# Designing a nanobody against a Deinococcus thioesterase domain-containing protein

An arginine on a β-strand was the landmark of this site on the target, a thioesterase domain-containing protein from Deinococcus. Nearby lay a helical patch of alanines bordered by charged residues. The binder was a 126-residue nanobody. All structures here were modelled, and every verdict on binding is a prediction drawn from them rather than a measurement.

Target sequence: MSQSAAVTPAASRLPALNWEDASRSVIQLRYGDLDAMGHVNNARYAEFLEVGRMALSREVGGGADDRSVLARLEINYVRDIRQGQEVAVDTLIERVGRTSWTSVALIRADGVPCAFARSVQVRVDEQGAPRALPEDFAARVAHRSVR

Starting nanobody: EVQLVESGGGLVQAGDSLRLSCTASGRISSNAYMAWFRQAPGKEREFVSVISWKKGKTDYADSVRGRFSISADSAKNTVYLQMNSLKPEDTAVYYCAVINFYSDGDERSVSIDVHWGQGTQVTVSS

Numbering runs sequentially along each chain, without an antibody scheme. At the start, the binder's CDR3 followed the target strand at R95 and V96 and covered target A138, A139 and A142. Its CDR1, CDR2 and framework reached target E135, D136, R140, H143 and R144. Each variant was built on and compared with the parent sequence, meaning the best design so far.

## V110Y

With V110Y included, the binder was predicted to underperform the parent sequence. Binder V110, in CDR3, had made a backbone-to-backbone hydrogen bond with target V96. Tyrosine can make the same bond, but this variant could not be placed reliably on the target, leaving the cause unclear. The swap was dropped.

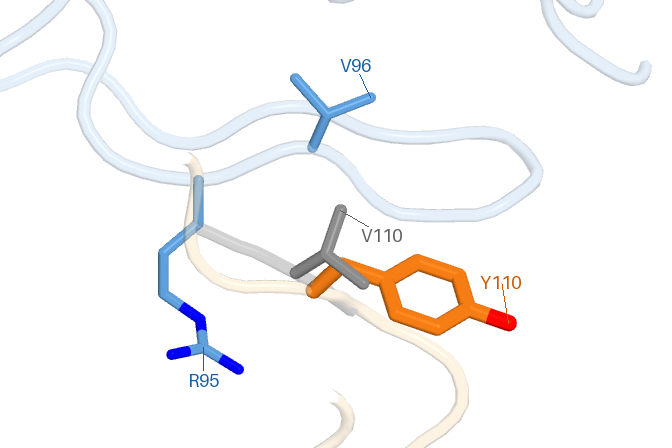
V110Y is shown near target R95 and V96, with the old side chain gray, the new one orange and target residues blue. Here and below, any dashes link polar atoms that lie close in one sampled model; some don't hold up in repeat predictions, and the text doesn't count them.

## Y33K/K55R/D106W/V110F

What Y33K/K55R/D106W/V110F did to predicted binding was essentially nothing. In CDR1, K33 kept the tyrosine's hydrogen bond to the backbone of target E135 but lost its packing against target D136 and A139. In CDR2, R55 turned a glancing contact with E135 into a salt bridge.

In CDR3, W106 only grazed target R95, as the aspartate had, while F110 kept the backbone bond to target V96 and added packing against it. Elsewhere, binder F47 gained target A139, and binder I112 lost target A142. Gains and losses may have cancelled, and the parent sequence stayed.

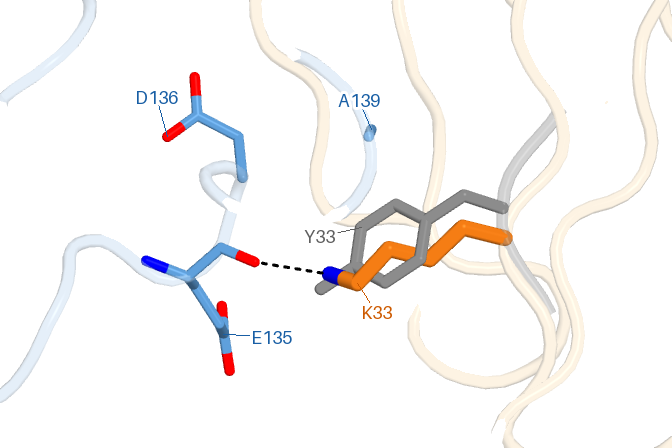
Y33K is shown with target E135, D136 and A139.

## I28T/W53E/K54E/K55R

The I28T/W53E/K54E/K55R variant was predicted to bind less strongly than the parent sequence. Binder I28 in CDR1 and W53 and K54 in CDR2 had no lasting contact with the target, and K55 only brushed target E135. The variant gave no dependable model of the complex. Adding glutamates to a loop near the target's acidic E135 and D136 may have caused repulsion, though no swap was isolated. All were discarded.

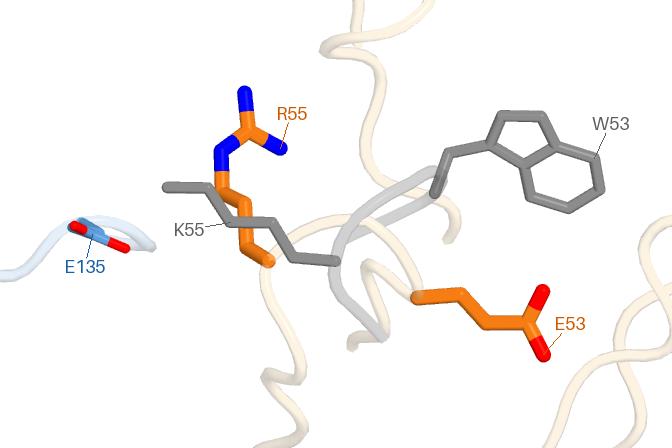
K55R and W53E are shown with target E135.

## D59Q

As long as it carried D59Q, the binder was expected to fall short of the parent sequence. Binder D59, in CDR2, had formed a salt bridge with target R140 while sitting near the like charge of target D136. Neutral glutamine would remove both the attraction and the repulsion. No clear binding arrangement emerged, suggesting that the bridge was worth more than the repulsion cost. Aspartate stayed.

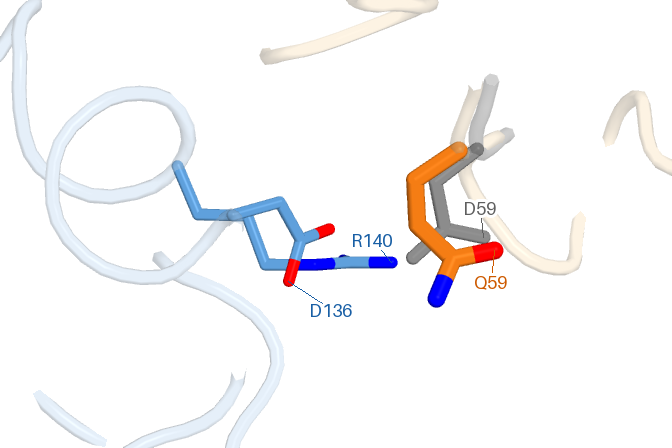
D59Q is shown with target D136 and R140.

## V110I

The predicted effect of V110I was a large reduction in binding. Isoleucine adds only a methylene group to this CDR3 valine and could in principle keep its backbone bond to target V96. Yet the variant's placement was uncertain, and the contacts did not explain so large a penalty. Valine was retained.

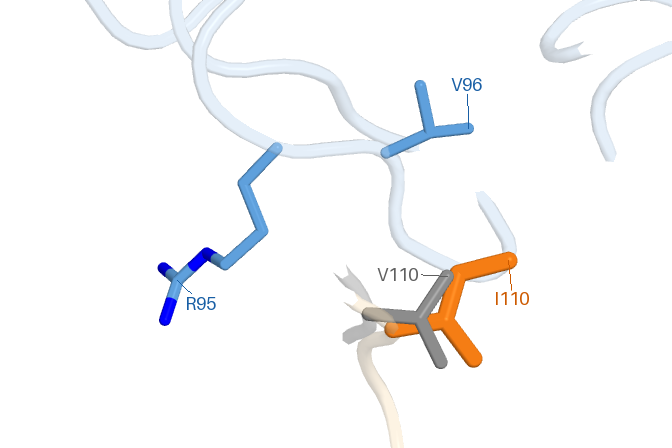
V110I is shown with target R95 and V96.

## S111L

The S111L variant was computed to bind far more strongly than the parent sequence. Binder S111, in CDR3, had hydrogen-bonded to target R95, whereas leucine lay against both target E94 and R95. Binder S109 also lost its backbone hydrogen bond to R95.

Glutamate and arginine carry their charges on hydrocarbon stems. Covering those stems probably paid better than hydrogen bonds that had to compete with water. This variant became the parent sequence.

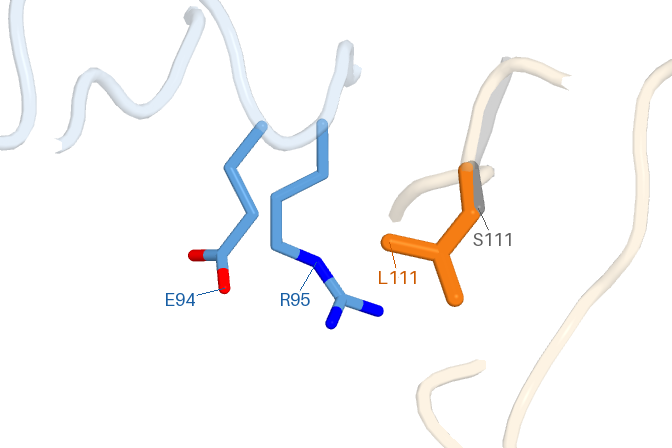
S111L is shown with target E94 and R95.

## V110Y with L111 in place

With V110Y added beside L111, the binder was predicted to outbind the parent sequence. Y110 kept the backbone bond to target V96, and the contact changes came elsewhere. Binder F37 gained packing with target A142, binder V50 with target A139, and binder I99 with target A138, while binder I112 lost target S145.

The same swap had lowered predicted binding beside S111. Leucine may have anchored the loop enough for tyrosine to help settle the binder against the alanines. Y110 was carried forward.

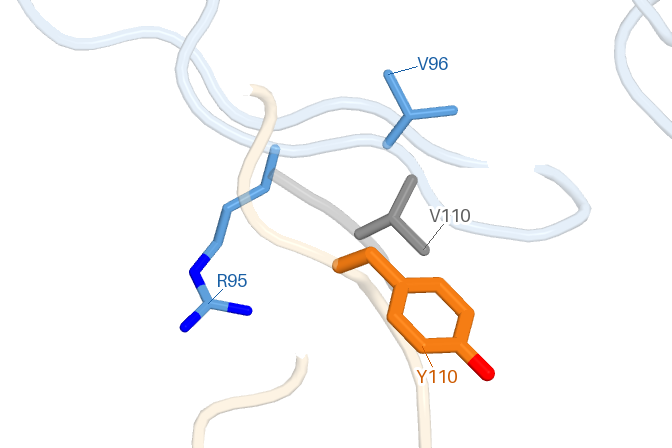
V110Y is shown with target R95 and V96.

## V50K

What V50K did to predicted binding was reduce it sharply. Binder V50, in CDR2, had rested against target D136 and A139. Lysine might seem a natural partner for the aspartate, but the variant found no convincing fit. A long, charged side chain was probably hard to accommodate against the alanine, so valine stayed.

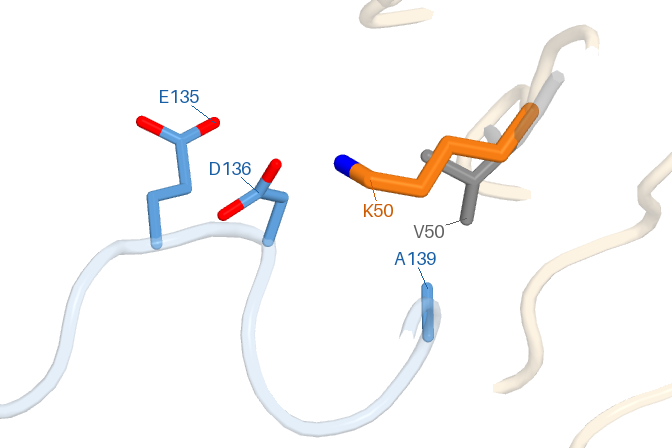
V50K is shown with target E135, D136 and A139.

## Y33R/I99T/D106S/I112L

The Y33R/I99T/D106S/I112L variant was expected to bind far less strongly than the parent sequence. Binder Y33 had contacted target E135, D136 and A139, and binder I99 had covered the three target alanines. Binder D106 by now formed a salt bridge with target R95. Binder I112 had bonded to the backbone of target E94 and bridged the strand and A138.

The swaps made the alanines' cover more polar, removed an acid and reshaped the bridging side chain. With no trustworthy model of the complex, the loss could not be assigned to any one of them. None was kept.

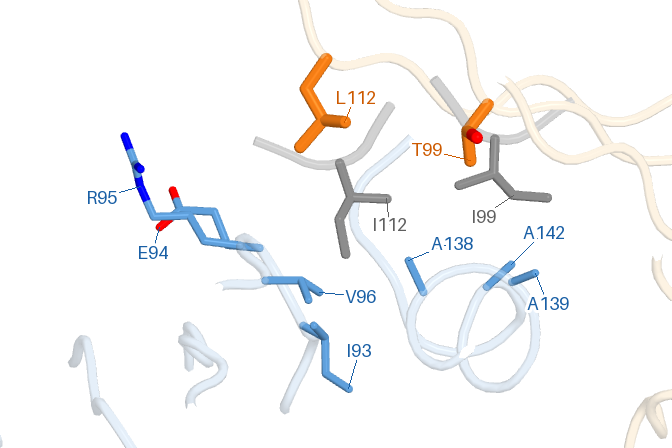
I112L and I99T are shown with the variant laid onto the earlier design's pose, near target E94, R95, V96, A138, A139 and A142.

## R108N

With R108N included, the binder was predicted to track the parent sequence closely. This CDR3 position only skimmed target G97 and R98, whether it held arginine or asparagine. Its charge apparently mattered little at the rim of the interface, and the parent sequence was unchanged.

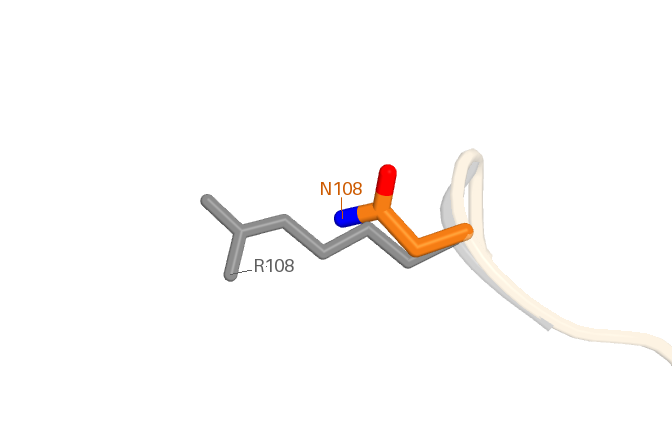
R108N is shown, with no target residue close enough to be drawn.

## S29F/A32G/Y33F/I99V

What S29F/A32G/Y33F/I99V did to predicted binding was improve it. Binder positions 29 and 32, in CDR1, made no persistent target contact before or after. F33, lacking the hydroxyl, gave up the hydrogen bond to target E135 but lay against E135, D136 and A139. The smaller V99 in CDR3 retained only target A139.

Elsewhere, binder F101 gained target V96, binder V50 lost target A139, and binder K57 lost its salt bridge to E135. Binder R65 no longer sat near the like charge of target R140. The nonpolar surfaces may have fitted better overall, but no single swap could be credited. All four entered the parent sequence.

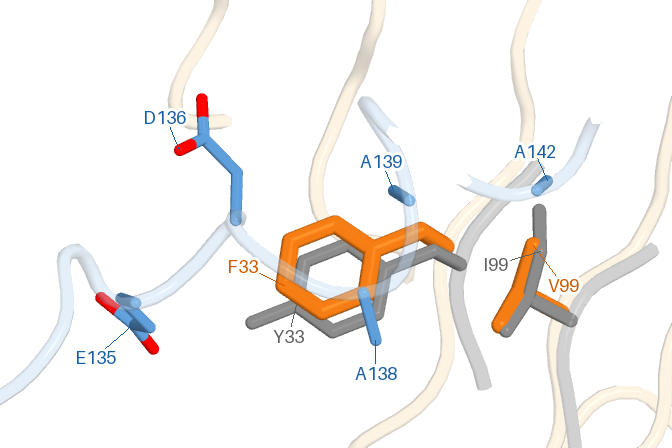
Y33F and I99V are shown with target E135, D136, A138, A139 and A142.

## V114P

The V114P variant was predicted to bind much less strongly than the parent sequence. Binder V114, late in CDR3, had touched target A142, and with proline the complex could not be modelled with confidence. Proline is also nonpolar, but its ring restricts the backbone and may have distorted the loop. The swap was rejected.

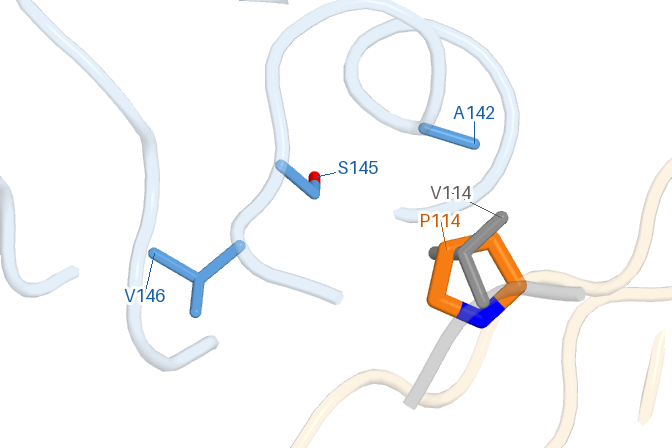
V114P is shown with target A142, S145 and V146.

## K54R

Carrying K54R, the binder was expected to match the parent sequence. Neither side chain at this CDR2 position held a contact with the target, and the charge was conserved. Binder R65 returned to the vicinity of target R140 with no evident cost. Lysine stayed.

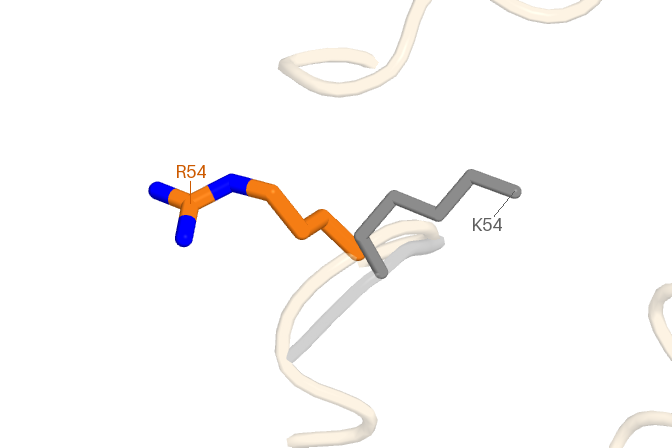
K54R is shown, with no target residue near enough to appear.

## L111S

The effect of L111S on predicted binding was to reduce it. Serine recovered its hydrogen bond to target R95 but gave up leucine's packing against target E94 and R95. Binder F101 lost target V96 and binder I112 lost target A138, although binder V50 regained target A139. This reversal supported the inference that leucine helped seat the whole loop, and L111 was retained.

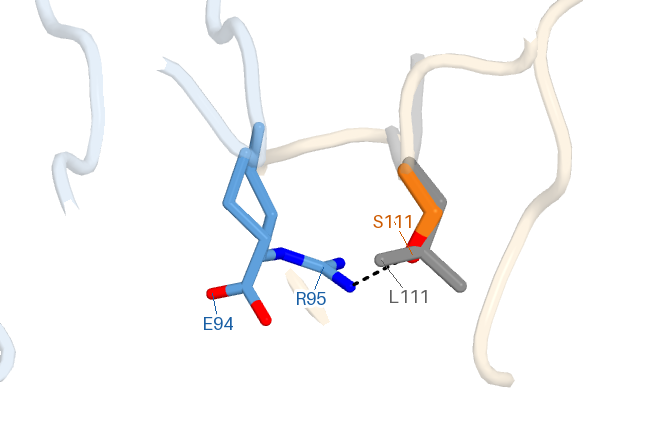
L111S is shown with target E94 and R95.

## M34L

The M34L variant was computed to bind about as strongly as the parent sequence. Neither methionine nor leucine at this CDR1 position engaged the target, so a similarly hydrophobic replacement probably changed little. It was not adopted.

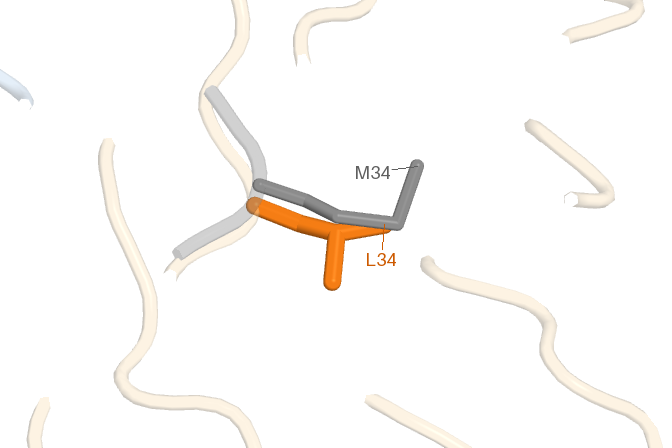
M34L is shown, with no target residue within drawing range.

## The final design

The best design carried S29F/A32G/Y33F/I99V/V110Y/S111L. It was predicted to bind far better than the starting nanobody, and its interface was modelled with confidence.

Final sequence: EVQLVESGGGLVQAGDSLRLSCTASGRIFSNGFMAWFRQAPGKEREFVSVISWKKGKTDYADSVRGRFSISADSAKNTVYLQMNSLKPEDTAVYYCAVVNFYSDGDERSYLIDVHWGQGTQVTVSS

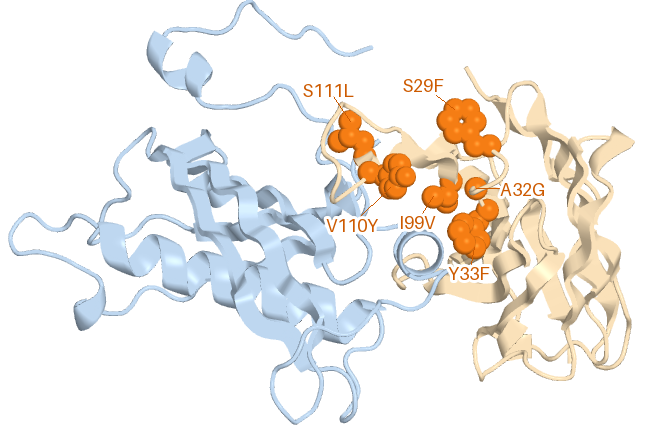
The whole final complex is shown with the target pale blue, the binder pale orange and the side chains that differ from the start as orange spheres.

## What this target wants from a binder

The predictions favored a CDR3 that paired with the target's E94–V96 strand through the backbone of binder positions 110 and 112. The clearest side-chain preference was leucine at binder 111, covering target E94 and R95. Tyrosine at binder 110 helped once that leucine was present.

Over target A138, A139 and A142, the favored design used nonpolar side chains: binder F33, F37, V99, F101, I112, V114 and W116. Complementary charges surrounded them. Binder D59 paired with target R140, binder D104 and D106 with target R95, binder K55 with target E135, and binder E44 with target R144. Of these, only D59 was tested alone.

The predictions argued against lysine at binder 50, proline at 114, glutamine at 59 and, at least beside S111, isoleucine at 110. Less certainly, they disfavored extra acids in CDR2 and more polar cover over the alanines. The single swaps at binder 34, 54 and 108, positions with little or no target contact, left predicted binding about the same.